# Shaping a minibinder against FAD synthase

A helical tyrosine, offering both an aromatic face and a hydroxyl, marks this site on FAD synthase from Methanocaldococcus infernus. The site also includes a hydrophobic loop and a helix near the C-terminus. All structures here, and all judgments of whether binding rises, falls or holds, are computed rather than measured.

Target: MKRVVAAGTFDILHPGHYEFLKFAKSLGDELIVIVARDKTVEKIKGRKPIIPEEQRRAMVEALKPVDKAILGSLNNKLEPIIELKPDIIVLGPDQRTFDEEELKRELKKYDLSPKIVRFNKYIKCPFHSSYDIVKEILKRYGGKE

Starting 63-residue binder: SDEAYRILRRYYENNVRRIPKRYPLPNGMTADELIKKPEFSAKLDALSRYMAEHVKDPKAFAQ

Here is the predicted structure of the unmutated complex.
Amino acid sequence: MKRVVAAGTFDILHPGHYEFLKFAKSLGDELIVIVARDKTVEKIKGRKPIIPEEQRRAMVEALKPVDKAILGSLNNKLEPIIELKPDIIVLGPDQRTFDEEELKRELKKYDLSPKIVRFNKYIKCPFHSSYDIVKEILKRYGGKE
Amino acid sequence: SDEAYRILRRYYENNVRRIPKRYPLPNGMTADELIKKPEFSAKLDALSRYMAEHVKDPKAFAQ
């Protein structure tokens, strides 16, 4: 049994999120998704997500490829990974600059050596991110005020 | 299914209704007027139909 872990904000869900999670599920038998906490996103991006964290978790868990969704840690971002002990970690496009070797080094301190895989597939759909929905609205109907 | 589509379409419409709280629409346009614009409605429809095929519990989106 291979456990796969993926992480992200998953604010307003769109096909890019689904394709990412479908890819992650295809790598193993069980996909567990770590959903970023509101405070964590606010600290990193300067504002809270549109959808509150527990609702985002429940919606992610409602996607067909997802076996379980949990909230991330406010203190140690690695804690859920250390507890879950995944065989595979899947990184999304927004995580391309993430230091894979540093992650491997930190996890090795806990006797964990998961395979790290990156998802970079282009998705042909109208919206690729939560910001695409907002940008489309502003592009068509906003921006003049 | 049609039920999953209707739930997802409503979910995305509700998210559009949240946008004026952060990004005011021009010329007093309401979210309801925006949702009725043909090109925008078509994009919401395509998004809703795509996502409806890929949810196992559409009721999670009815909140």

That tyrosine is target Y18, met by binder helix 3. Binder helix 1 lies against target I12 and L13. Below, target residues are always labelled as such, and all others are the binder's. Each trial edits the running best, initially the starting design.

## Around the target's hydrophobic loop and Y18

Trial 1, N15F/E39Q, is predicted to be neutral for binding. F15 keeps the contact with target I12 and adds target I50, S130 and I133, while Q39 gives up a salt bridge to target R140. Gain and loss may cancel, and neither edit is kept.

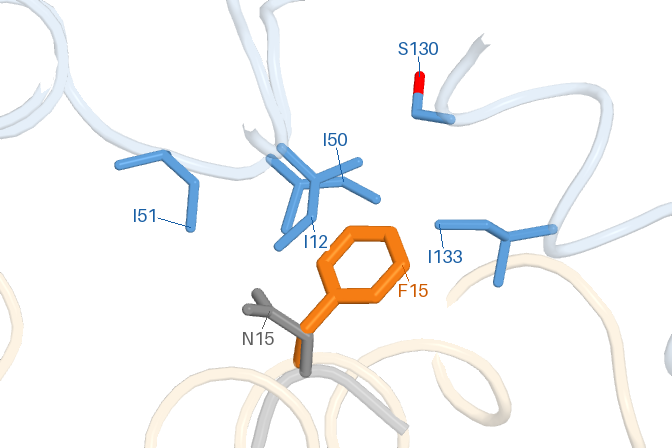
N15F beside target I12, I50, S130 and I133, with the old side chain gray, the new one orange and target residues blue. The close-ups each come from a single predicted structure, whose polar contacts are dashed; the description keeps to bonds found in a majority of the models.

Trial 2, M51Q/H54M, seems to hurt modelled binding badly. M51 rests against target H14 and P15, whereas glutamine only brushes the loop. M54 still meets target Y18 but loses histidine's hydrogen bond to it. A polar amide probably suits this greasy patch poorly, though either edit could contribute.

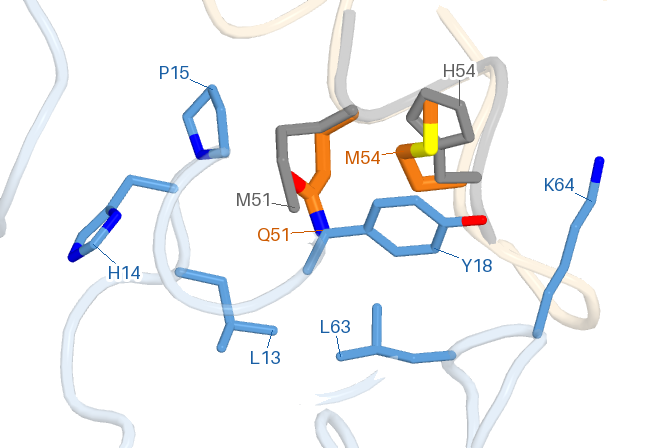
M51Q/H54M with target H14, P15, Y18 and K64.

Under Y50F/H54L, trial 3, the interface is expected to weaken. Without its hydroxyl, F50 cannot hydrogen-bond to target E19, and it also leaves target Y18. L54 keeps the backbone hydrogen bond with target K64 but loses the side-chain one to target Y18. Lost polar contacts are a plausible cause.

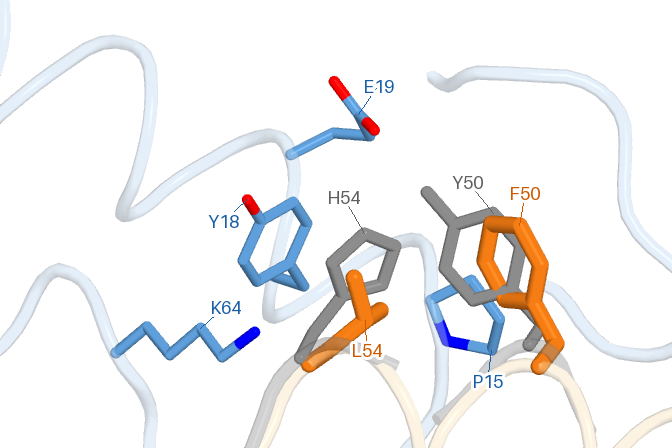
Y50F/H54L with target P15, Y18, E19 and K64.

## The target's C-terminal region and R47 loop

Introducing N15T/K43Y in trial 4 raises predicted affinity. T15 touches target I12 just as asparagine does. K43 forms a salt bridge with target E136 but sits near the positive target R140; tyrosine instead lies against target P126 and F127. Aromatic packing and less repulsion may outweigh the salt bridges lost here and at E39, although T15 could also contribute. Both edits enter the running best.

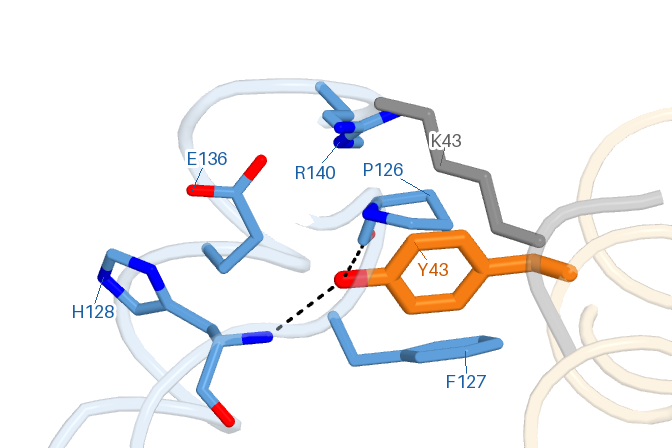
K43Y among target P126, F127, E136 and R140.

The bottom line on trial 5, R22W/E39Y, is poorer predicted binding. R22 donates hydrogen bonds to the backbone of target K48 and P49, which tryptophan replaces with packing against target R47. Y39 gains a hydrogen bond to target E136, apparently too little to compensate.

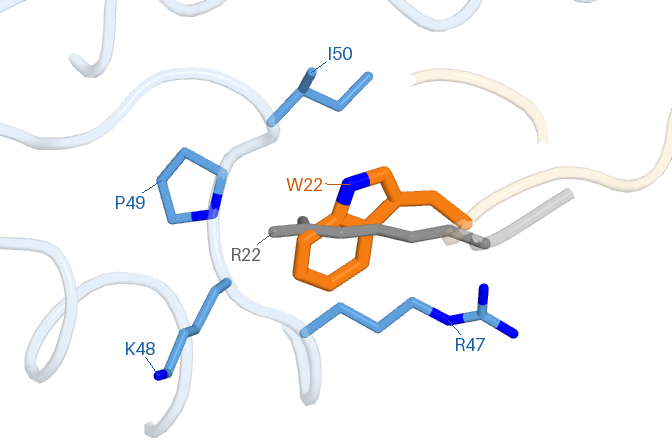
R22W beside target R47, K48, P49 and I50.

For trial 6, Y23W/D57F, the computed binding call is unchanged from the running best. W23 trades a hydrogen bond to target R47 for contact with target Y131. F57 stays against target A62 and adds a backbone hydrogen bond to it. The exchange looks even, and neither edit is kept.

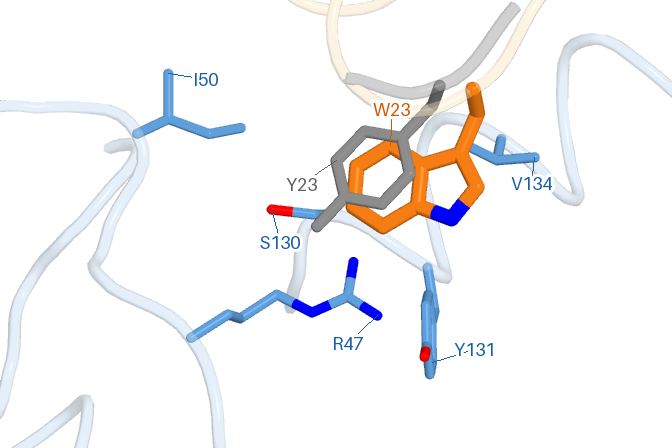
Y23W with target R47, Y131 and V134.

Trial 7, T15P/Y43F, is predicted to be strongly unfavorable. P15 still touches target I12, while F43 keeps target F127 but loses target P126. Such modest changes hardly explain the drop. Proline lacks a backbone NH and probably disturbs helix 1, though the missing tyrosine hydroxyl may also matter.

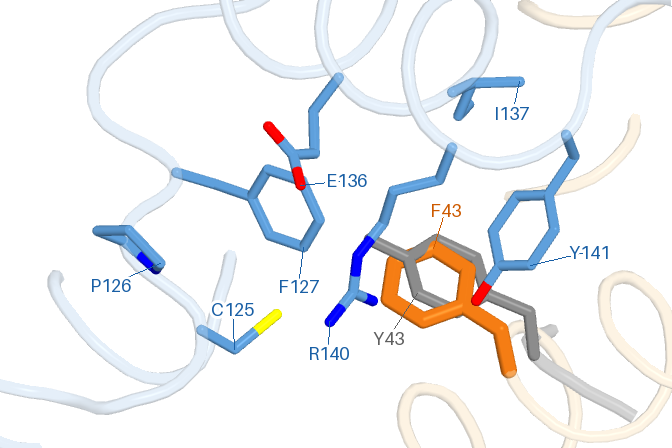
Y43F near target P126, F127, E136 and R140.

## The surface from target L13 to A62

Trial 8, Y11L/L47M, seems to hurt binding in the prediction. L11 preserves the contact with target M59 using a smaller side chain. M47 keeps target H14 and P15 but loses target F127. Both replacements are hydrophobic, so shape probably matters as well as greasiness.

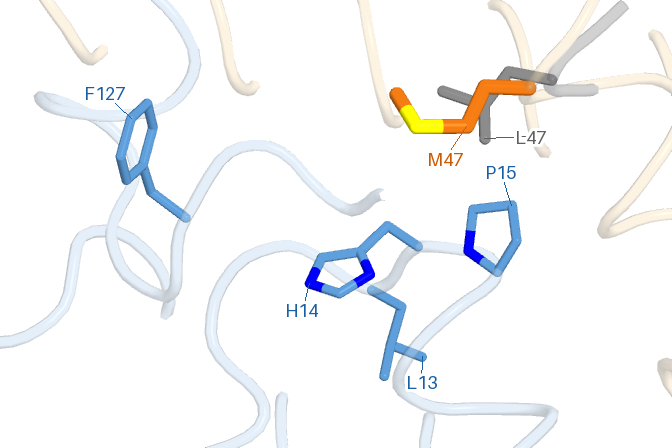
L47M with target L13, H14, P15 and F127.

Under Y50H/K56M, trial 9, the modelled interface becomes much weaker. H50 loses target Y18 and the hydrogen bond to target E19. M56 loses the hydrogen bonds to the backbone of target A62 and V66, and H54 also parts from target Y18. Together, the edits seem to unseat this end of helix 3.

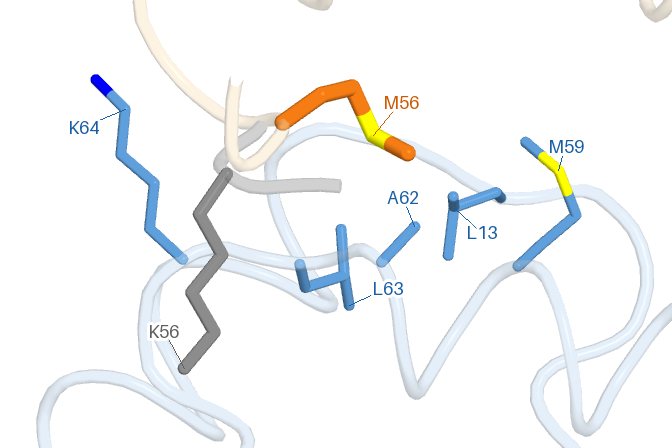
K56M near target L13, A62, L63 and K64, with the old binder laid onto the new pose.

Introducing L34W/M51L in trial 10 leaves predicted affinity about level. W34 meets the same target I137 and Y141 as leucine. L51 keeps target L13 but loses target H14 and P15, while E39 regains its salt bridge to target R140. Another hydrophobic residue appears tolerable at 51, but the running best stays.

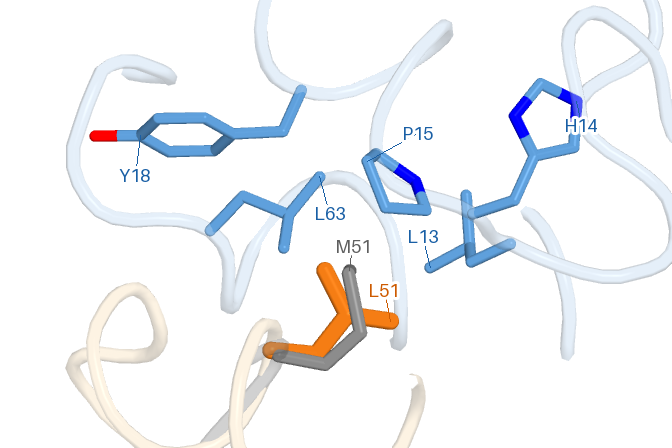
M51L beside target L13, H14, P15 and Y18.

Trial 11, D32E/A60V, comes out with improved predicted binding. Alanine only grazes target A58, M59 and A62, whereas valine's extra methyl groups settle against them. Position 32 has no steady target contact before or after, so better filling at 60 is the likelier explanation, though it is not isolated. Both edits carry forward.

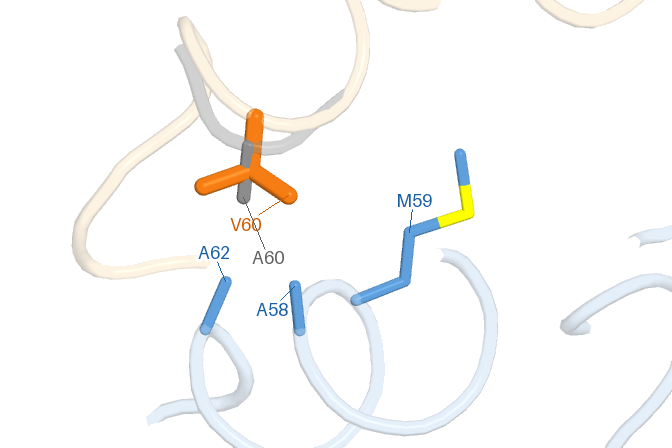
A60V against target A58, M59 and A62.

For trial 12, M51K/K56R, computed binding is greatly weakened relative to the running best. The variant has no reliably predicted pose, so its contacts cannot be read. Lysine would bring a charge to where M51 meets target L13, H14 and P15, and arginine might not fit K56's place along target A62 to V66.

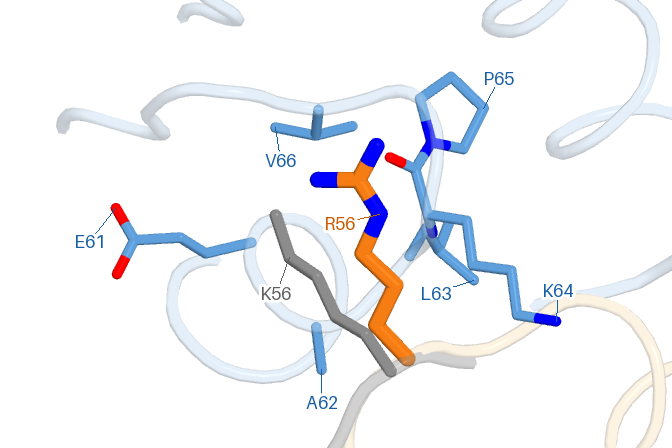
K56R near target A62, L63, K64 and V66, with the variant laid onto the earlier design's pose.

Trial 13, L47R/D57A, is computed to be highly unfavorable for binding. Arginine leaves leucine's partners, target H14 and P15, for target F127, I133 and a hydrogen bond to the backbone of target L13. Y50 also loses target Y18 and E19. Since D57 has little contact to give up, a bulky charge at 47 is the main suspect.

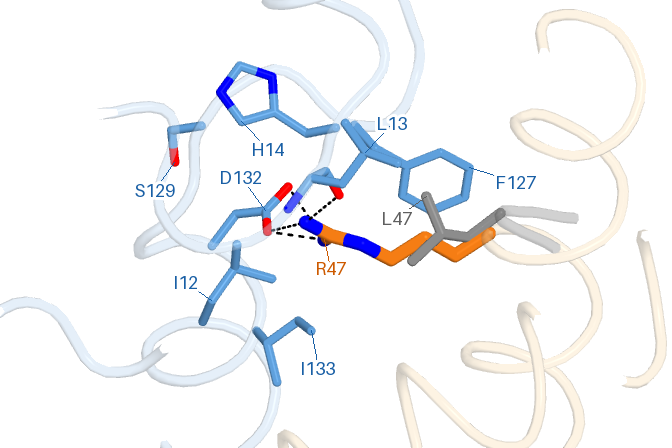
L47R among target L13, H14, F127 and I133.

Trial 14, V60L/F61V, appears to hurt predicted binding. L60 holds only target A62, losing target A58 and M59. V61 keeps target M59 but no longer reaches target L13. Helix 4 seems to prefer a compact side chain followed by a large one.

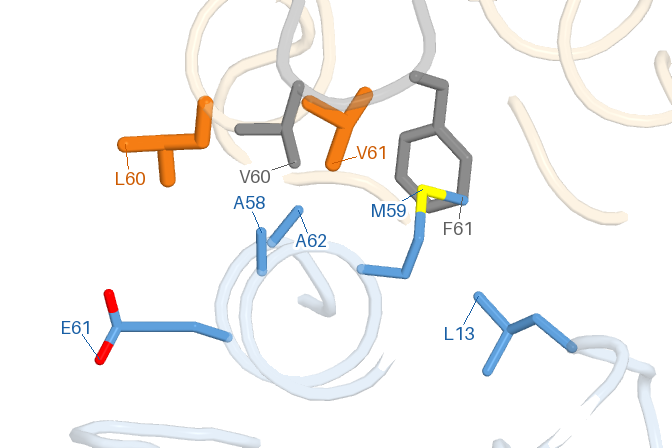
V60L/F61V with target L13, A58, M59 and A62.

Under M51T/H54Y, trial 15, the interface is predicted to become weaker. T51 hydrogen-bonds to target Y18, and Y54 shifts its side-chain bond from target Y18 to target E19. These polar contacts apparently cannot replace methionine's coverage of target L13, H14 and P15.

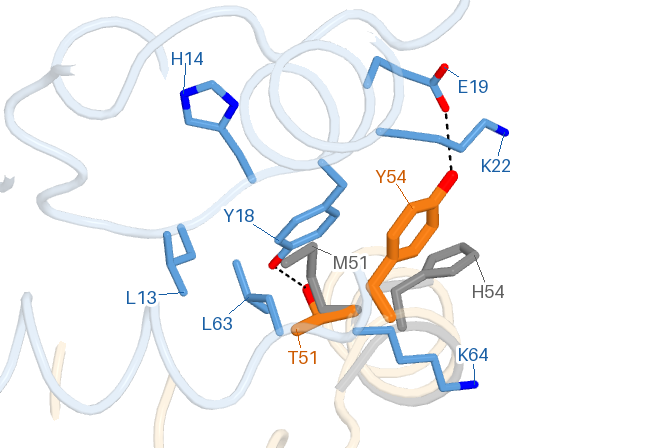
M51T/H54Y with target L13, H14, Y18 and E19.

## Along the target helix from I133 to R140

Introducing Y23W/H54V in trial 16 preserves expected affinity. W23 loses the hydrogen bond to target R47 and touches target I50 instead. V54 retains contact with target Y18 and the backbone bond with target K64, suggesting that histidine's own hydrogen bond is dispensable. That shifts suspicion in trials 2, 3 and 15 toward positions 50 and 51. Neither edit is kept.

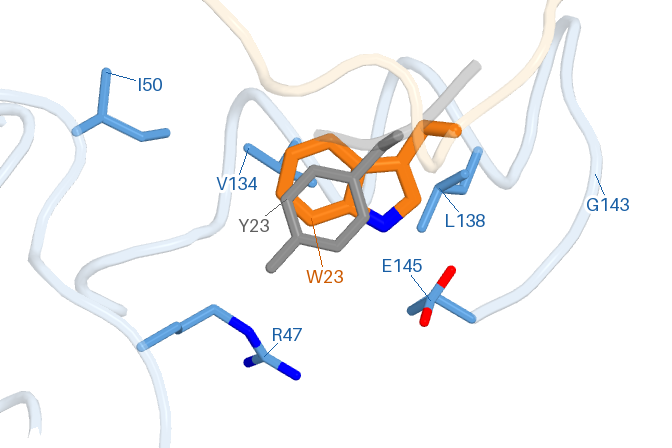
Y23W near target R47, I50 and V134.

The bottom line on trial 17, D2E/P20L, is improved predicted binding. Position 2 makes no steady contact either way, and position 20 goes from none to just brushing target I137, so direct contacts explain little. Removing proline may let helix 1 settle: I19 gains target I12 and I50, and R18 hydrogen-bonds to target Q55. Both edits join the running best.

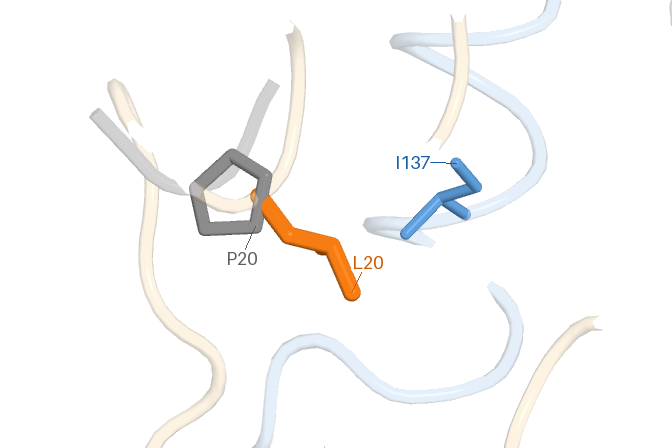
P20L beside target I137.

For trial 18, Y43H/F61V, the computed call is weaker binding than the running best. Y43 by now lies against target S129, S130, I133 and E136, bonding to the backbone of target S130. Histidine exchanges all that for a hydrogen bond to target R140. V61 again loses target L13, so both edits may cost packing.

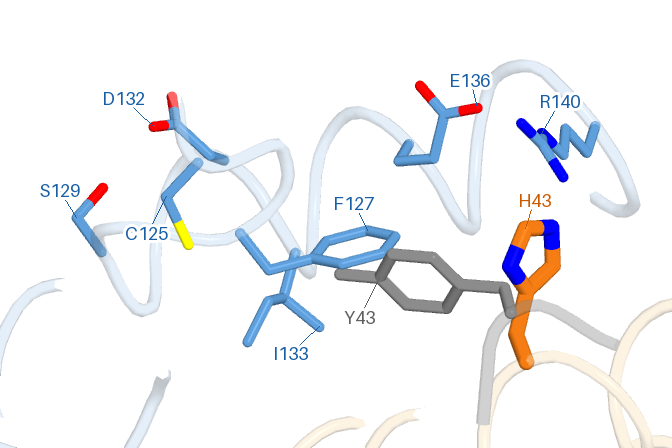
Y43H among target S129, I133, E136 and R140.

## The whole interface

The overall best design comes from trial 17 and carries D2E/N15T/P20L/D32E/K43Y/A60V. It is predicted to bind far better than the start, with a confidently modelled interface.

Final binder: SEEAYRILRRYYENTVRRILKRYPLPNGMTAEELIKKPEFSAYLDALSRYMAEHVKDPKVFAQ

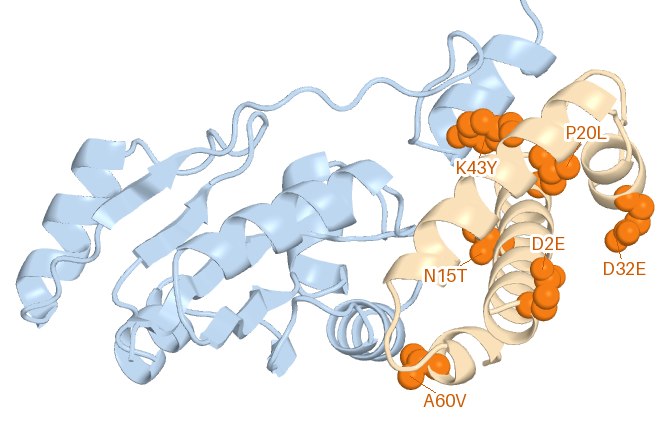
The final complex, with the target pale blue, the binder pale orange and side chains that differ from the start as orange spheres.

Because the edits come in pairs, preferences at single positions remain inferences. The predictions favor hydrophobic coverage of target I12 to P15, supplied by Y12, I19, L47, M51 and F61, with leucine tolerated at 51. They favor compact valine at 60 against target A58, M59 and A62, and tyrosine at 43 near the target's C-terminal helix, which L34 and F40 also cover.

Around that core, they favor keeping particular hydrogen bonds: Y50 to target E19, and R22 and K56 to the target backbone. Positions 23, 34 and 54 look more forgiving. The predictions argue against polar or charged residues at 51, arginine at 47, a small side chain at 61, and proline within helix 1.